# Nanobody swaps against a putative restriction endonuclease domain

The target is a putative restriction endonuclease domain-containing protein from Oscillatoriales.

Target sequence: MDIKKCKQPGDNHSYHQLQSELFGFTFAPPQYSRDRILMANNMSLYYDPLNPTWCEYPDWFAVVGLSESLVDLPRKQGYYTWQEGRRPAMVMEFLPSQDESAKQPSSPQQPTAWEVYEQILGIPFYVIFDYTTNSLQLFKLLGDRYQKQELNNNQFWFPGLDLGLGLWSGEYQGLKRFWLRWYDSRGHWIPLPEELPSDTSASVSVEDSQPSQTPSKLGQHLQQLGIVTHKI

Starting nanobody, numbered sequentially rather than by an antibody scheme: EVQLLESGGGEVQPGGSLRLSCAASGFTVRLSRMSWYRQAPGKQREWVSEIFPGGLIQYAESVKGRFTISRDNAKNTLYLQMSSLRAEDTAVYYCAKFSFDSDSGFYPHWGQGTLVTVKP

The predicted pose of the binder on its target:
């Protein structure tokens, strides 16, 4: 039985596609070899080998630390967590949803997306971004429950990835808006193609828009409070 | 259409140096995620290095400090400068351009490869 839109390759929504493409240019965790990383958009996430047609459809997810390179494998139409042996490090949902029916369980016995991410897969981070209100929420799995994180300047540092994620106001592919964008440990947005925003031969000064939630500043603050920092 | 043509491979003594080139057409190297991969006989293709559109560079641990990826945007060409070569660097080296496709996610376009042989 086909239980809803568990596979949606080719779904072309301008925000969702552009945001995922931007992530592909900026998600560069230096601790992981590139051939051990999967970045996925519009990919079904299968989580229960006893119900192998049950899936979720996060707008974006990343798997890091894969035991095998996926670069030479045939294109995947779905990520089967029990076959690949590695759960995603994070999942993201972009609101409003492209298809509201894809967010509903097909039957009363099928768990909700939240239950899948939190309880079944134990995904360390769950990010929700409403691109119409620019509302960013980040949930970290602590023990067996997601806890909403307080965000300073709509930014969050991931020690386990050596990257931060934040809201960036800028132009990408001709569209000026707030975008989610990755930044490095020095507080610099990971660069996008140099022609965006194009046309100044002088370095465009990015005044005070650079990220501030970096490991040196967070570690310094936490050490001043006597709190030990942890890797993810 | 995307085309990638590697060159610069050859035989070299251990400790030697080579510079690989990847001439690109059908797209702009500066605006693309560009990578080098290699495949030794009997092994899977493995990642070597990547340069992102904004100039961010990453290397596999096995080549850090010995290999340098670069590009010449005016010539639309990607380079891999290899030094302190070892026998285990013997492989066919491939240039790759990663494209975003709404149906497939990120997908590599491969060149034909250039053979590097480090003599024992």

All structures and binding effects here are computed predictions, and none is a laboratory measurement.

## Trial 1: G54N/D103E

G54N/D103E is predicted to strongly destabilize the complex, so the starting design remains the current lead. Binder Gly54 in CDR2 only grazes target Pro191, and binder Asp103 in CDR3 brushes target Pro9 and Gly10. The variant has no reliable modelled pose. Glycine may be supplying clearance or a backbone shape that asparagine cannot match, but the two swaps cannot be judged separately.

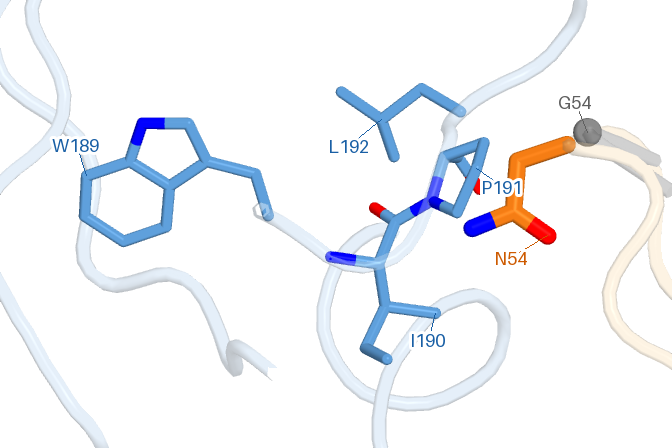
G54N laid onto the earlier pose near target Trp189 to Leu192, with the old residue gray, the new one orange and the target blue. In every panel, a dashed line is a polar contact in that particular model; the text goes by what most predictions agree on, which may be fewer bonds.

## Trial 2: F52K

With F52K, predicted affinity falls sharply, and the swap is dropped. In the current lead, CDR2 residue Phe52 rests against target Ala28, whereas the lysine variant cannot be placed with confidence. A flexible, charged chain is probably a poor substitute for a ring on this nonpolar spot.

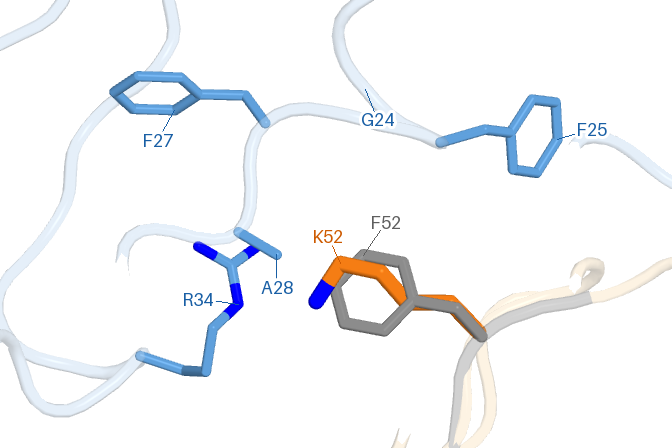
F52K overlaid on the earlier pose, with target Phe25, Phe27, Ala28 and Arg34.

## Trial 3: R33D/Q58V

R33D/Q58V lowers predicted affinity greatly, and neither swap is kept. Binder Arg33 in CDR1 hydrogen-bonds to the backbone of target Gly24, and binder Gln58 in CDR2 to that of target Ala28.

Arg33 also lies near the target's like-charged Arg34, so an acid might look attractive. However, neither aspartate nor valine has a side chain suited to donating a hydrogen bond to a backbone carbonyl. Either loss could explain why no dependable pose emerges.

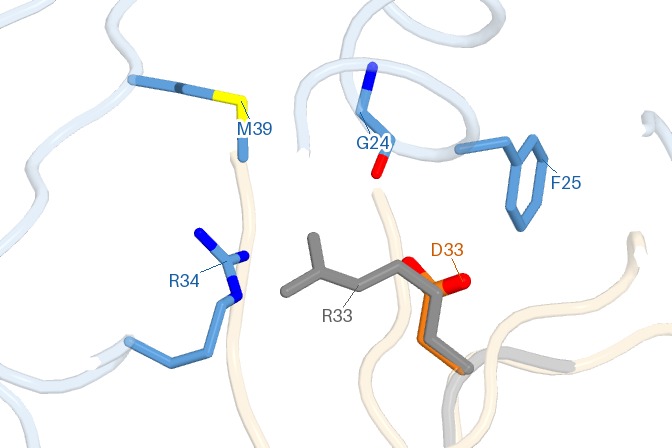
R33D superimposed on the earlier pose beside target Gly24, Phe25, Arg34 and Met39.

## Trial 4: D103S

D103S is predicted to stabilize the complex, and this variant becomes the current lead. Binder Asp103 only skims target Pro9 and Gly10, and the serine has no lasting target contact. Its neighbour Ser104, though, gains a backbone hydrogen bond to target Arg75. The benefit may be indirect, with a smaller, neutral residue letting CDR3 settle better.

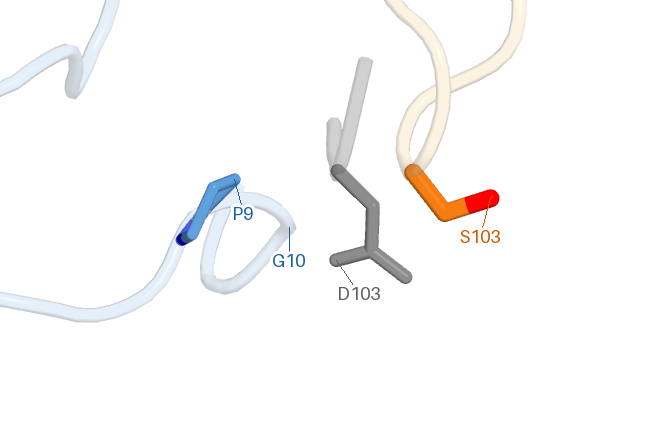
D103S with target Pro9 and Gly10.

## Trial 5: R33T

Predicted affinity falls steeply with R33T, so arginine stays. In the current lead, binder Arg33 hydrogen-bonds to the backbone of both target Gly24 and Phe25. Threonine is probably too short to reach them, and the variant's placement is uncertain. This single swap suggests that those bonds outweigh any repulsion from target Arg34.

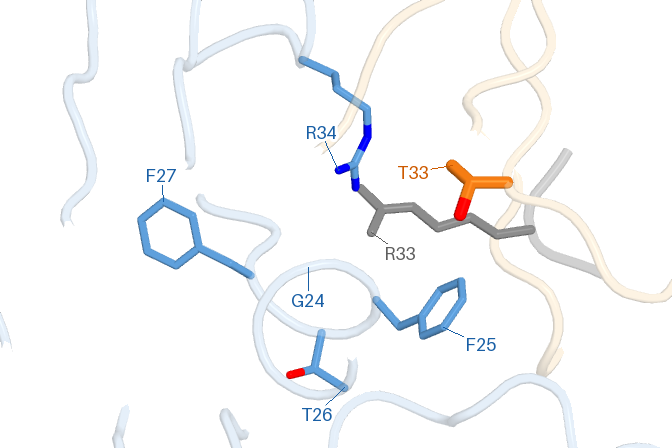
R33T beside target Gly24 to Phe27 and Arg34.

## Trial 6: S102Y

S102Y raises predicted affinity and joins D103S in the current lead. Binder Ser102 has only glancing contact with target Asn12 and Gln17. The tyrosine lies against target His16, Gln17, Ser20, Asn41 and Asn42, with a backbone hydrogen bond to Asn41 and another hydrogen bond to Asn42. Binder Phe100 also picks up contact with target Ser20.

The ring likely fills space between the target's helix and adjacent loop that serine leaves empty.

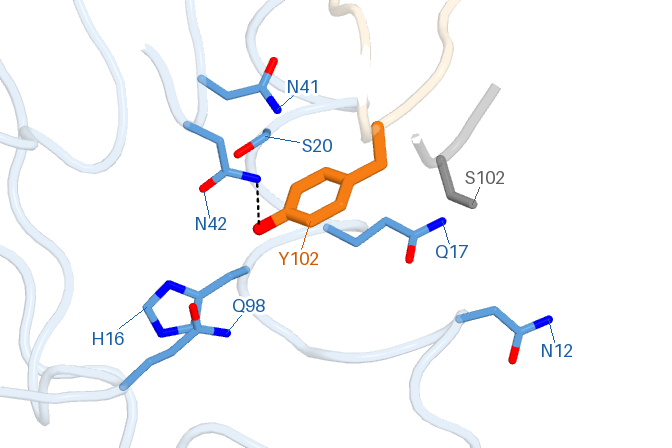
S102Y among target His16, Gln17, Ser20, Asn41 and Asn42.

## Trial 7: F98V

F98V is predicted to destabilize the complex and is not carried forward. Binder Phe98 in CDR3 sits against target Phe25 and Met39, both good partners for an aromatic ring. Valine makes no persistent contact, presumably for lack of reach.

Binder Phe52 gains contact with target Phe25, but binder Arg33 loses its bond to that residue's backbone, and binder Gln44 loses its packing and hydrogen bond with target Ser69.

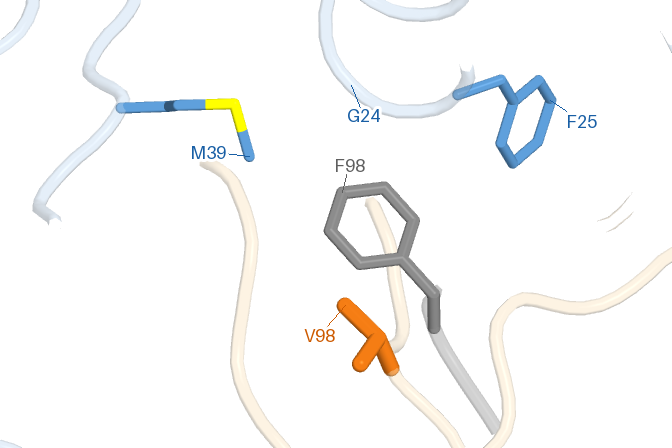
F98V next to target Gly24, Phe25 and Met39.

## Trial 8: L31F/G54E

L31F/G54E brings a large fall in predicted affinity, and the current lead stands. Binder Leu31 in CDR1 nestles against target Pro193 and Leu196, while binder Gly54 just reaches Leu196. The variant yields no trustworthy pose.

Both swaps add bulk near the same target stretch, so crowding is plausible. Gly54 has now been replaced in two unfavorable pairs, but neither isolates its effect.

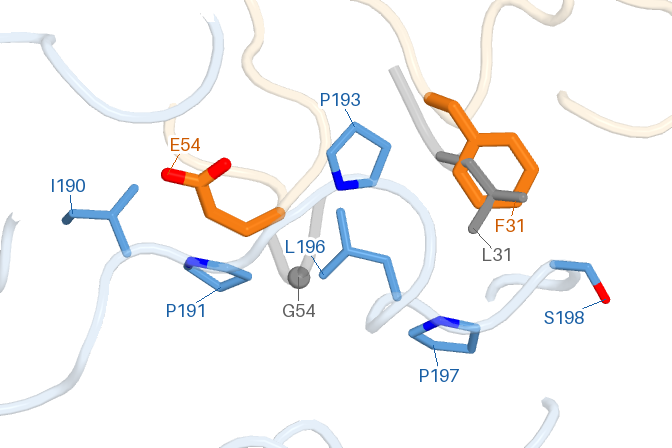
L31F/G54E near target Ile190, Pro191, Pro193 and Leu196.

## Trial 9: R30H/Y59L

Predicted affinity rises with R30H/Y59L, and both swaps enter the current lead. Binder Arg30 in CDR1 gives up a salt bridge to target Asp199, and histidine forms no stable contact in its place. Binder position 59 in CDR2 has none before or after.

The pose shifts. Binder Leu31 gains packing and a backbone-to-backbone hydrogen bond with target Glu194, and binder Phe52 meets target Pro191. Meanwhile, binder Arg33 loses its bond to target Gly24 and its packing against Phe25, and binder Arg45 loses a backbone hydrogen bond to target Asp72. This exchange does not clearly explain the gain, and neither swap can take sole credit.

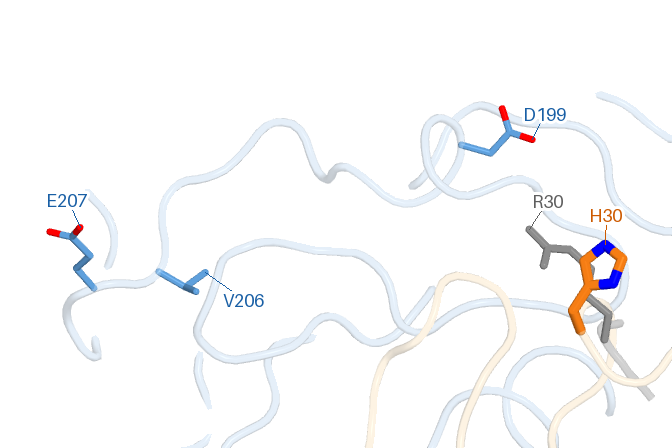
R30H with target Asp199, Val206 and Glu207.

## Trial 10: D101L

D101L leaves predicted affinity about level and is not adopted. Binder Asp101 in CDR3 grazes target Glu21, and leucine grazes Glu21 and Asn41, so neither is much engaged. Elsewhere, binder Leu31 gains contact with target Leu196, while binder Gln44 parts from target Glu68 and binder Tyr102 loses its bond to target Asn42. These changes may cancel out.

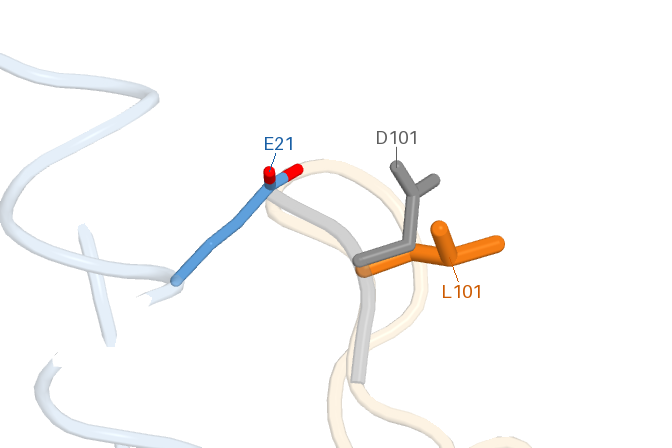
D101L beside target Glu21.

## Trial 11: S99R

S99R makes little difference to predicted stability, so the current lead is retained. Binder Ser99 lightly touches target Phe25, and arginine finds no steady partner, suggesting that it stays clear of the interface. Binder Ser103 gains a backbone hydrogen bond to target Arg75 without evident benefit.

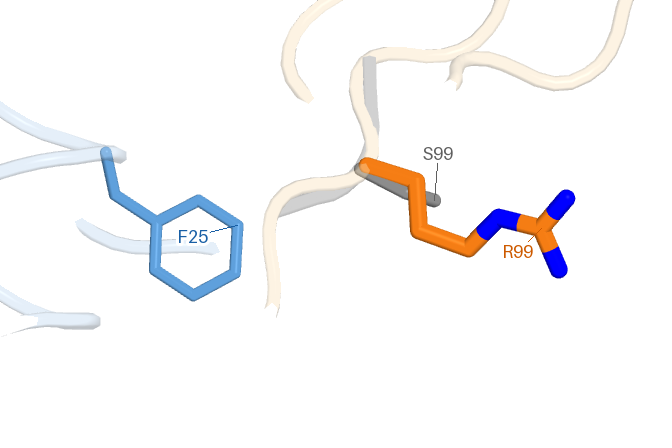
S99R near target Phe25.

## Trial 12: F100Y/Y102F

Predicted affinity is essentially unchanged by F100Y/Y102F, and the pair is set aside. Binder Phe100 contacts target Glu21, Gly24 and Met39. Tyrosine keeps these, adding target Phe25 and a hydrogen bond to Asn41. At binder position 102, phenylalanine retains the packing and the backbone bonds to target Glu21 and Asn41, but loses the bond to Asn42.

The rings probably matter more than the hydroxyls, although one bond may simply offset the other.

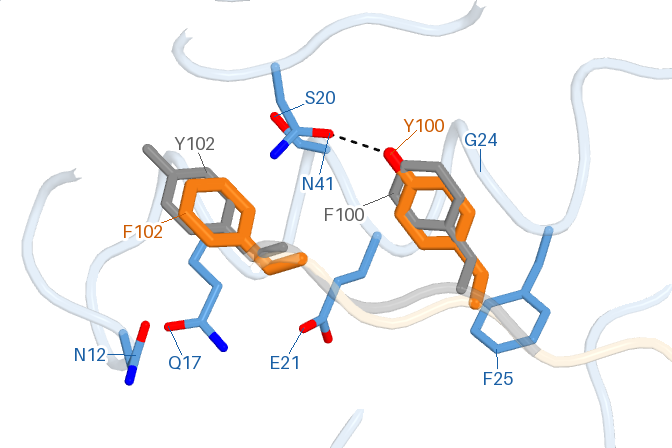
F100Y/Y102F among target Gln17, Ser20, Glu21, Gly24, Phe25 and Asn41.

## Trial 13: F52M/S103E

F52M/S103E is predicted to destabilize the complex severely and is discarded. Binder Phe52 spans target Ala28, Ile190 and Pro191, whereas methionine only brushes Phe25, Thr26 and Ala28. At binder position 103, glutamate loses serine's faint contact with target Arg75.

The pose moves, with binder Leu31 trading target Glu194 for Pro193 and Leu196. Binder His30 also reaches Leu196, and binder Arg33 loses its bond to target Phe25. Losing the ring is a plausible cause given F52K, but the glutamate may contribute, since serine also outperforms aspartate at 103.

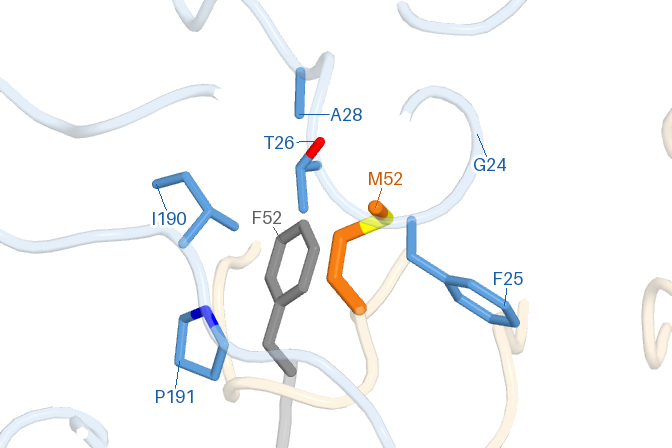
F52M with target Phe25, Thr26, Ala28, Ile190 and Pro191.

## Trial 14: S103T

With S103T, predicted affinity holds roughly steady, and serine is kept. Both binder residues make only marginal contact with target Arg75, consistent with a peripheral position that accepts small, neutral side chains.

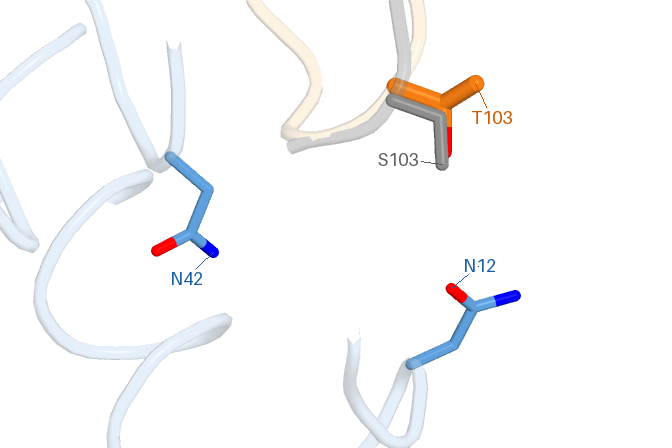
S103T near target Asn12 and Asn42.

## The final design: R30H/Y59L/S102Y/D103S

The best design in the series is the trial 9 variant, with a confidently modelled interface and predicted affinity far above the start.

Final sequence: EVQLLESGGGEVQPGGSLRLSCAASGFTVHLSRMSWYRQAPGKQREWVSEIFPGGLIQLAESVKGRFTISRDNAKNTLYLQMSSLRAEDTAVYYCAKFSFDYSSGFYPHWGQGTLVTVKP

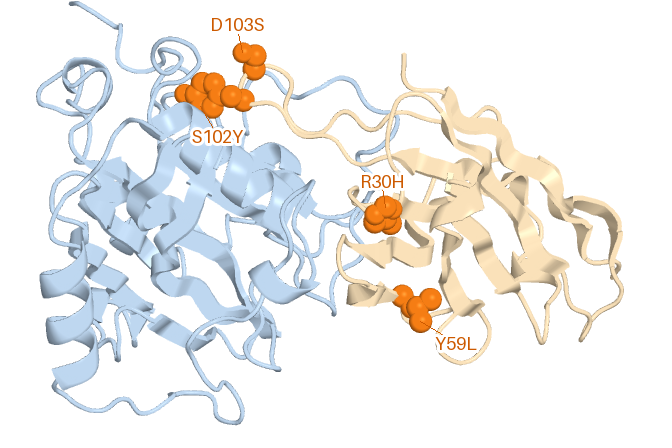
The final complex, with the target pale blue, the binder pale orange and the R30H/Y59L/S102Y/D103S side chains as orange spheres.

## What this target wants from a binder

The predictions favor aromatic rings at binder positions 98, 100 and 102, covering the target from Gln17 to Phe25, along with Met39, Asn41 and Asn42. They also favor binder Phe52 between target Ala28 and Ile190/Pro191, the long hydrogen-bond donor Arg33 reaching the target backbone, and a small, neutral residue at binder position 103. Binder His30 and Leu59 are supported only as a pair.

Other modelled contacts go untested. Binder Glu50 and Arg45 form salt bridges with target Arg34 and Asp72, respectively. Binder Trp47 lies on target Ser33 and Arg34, and binder Tyr37 and Trp110 on target Val71.

The predictions argue against shortening binder Arg33 or Phe98, putting lysine at 52, or placing an acid at 103. Added bulk at binder positions 31 and 54 and loss of Gln58 also look risky, though that evidence comes only from paired swaps.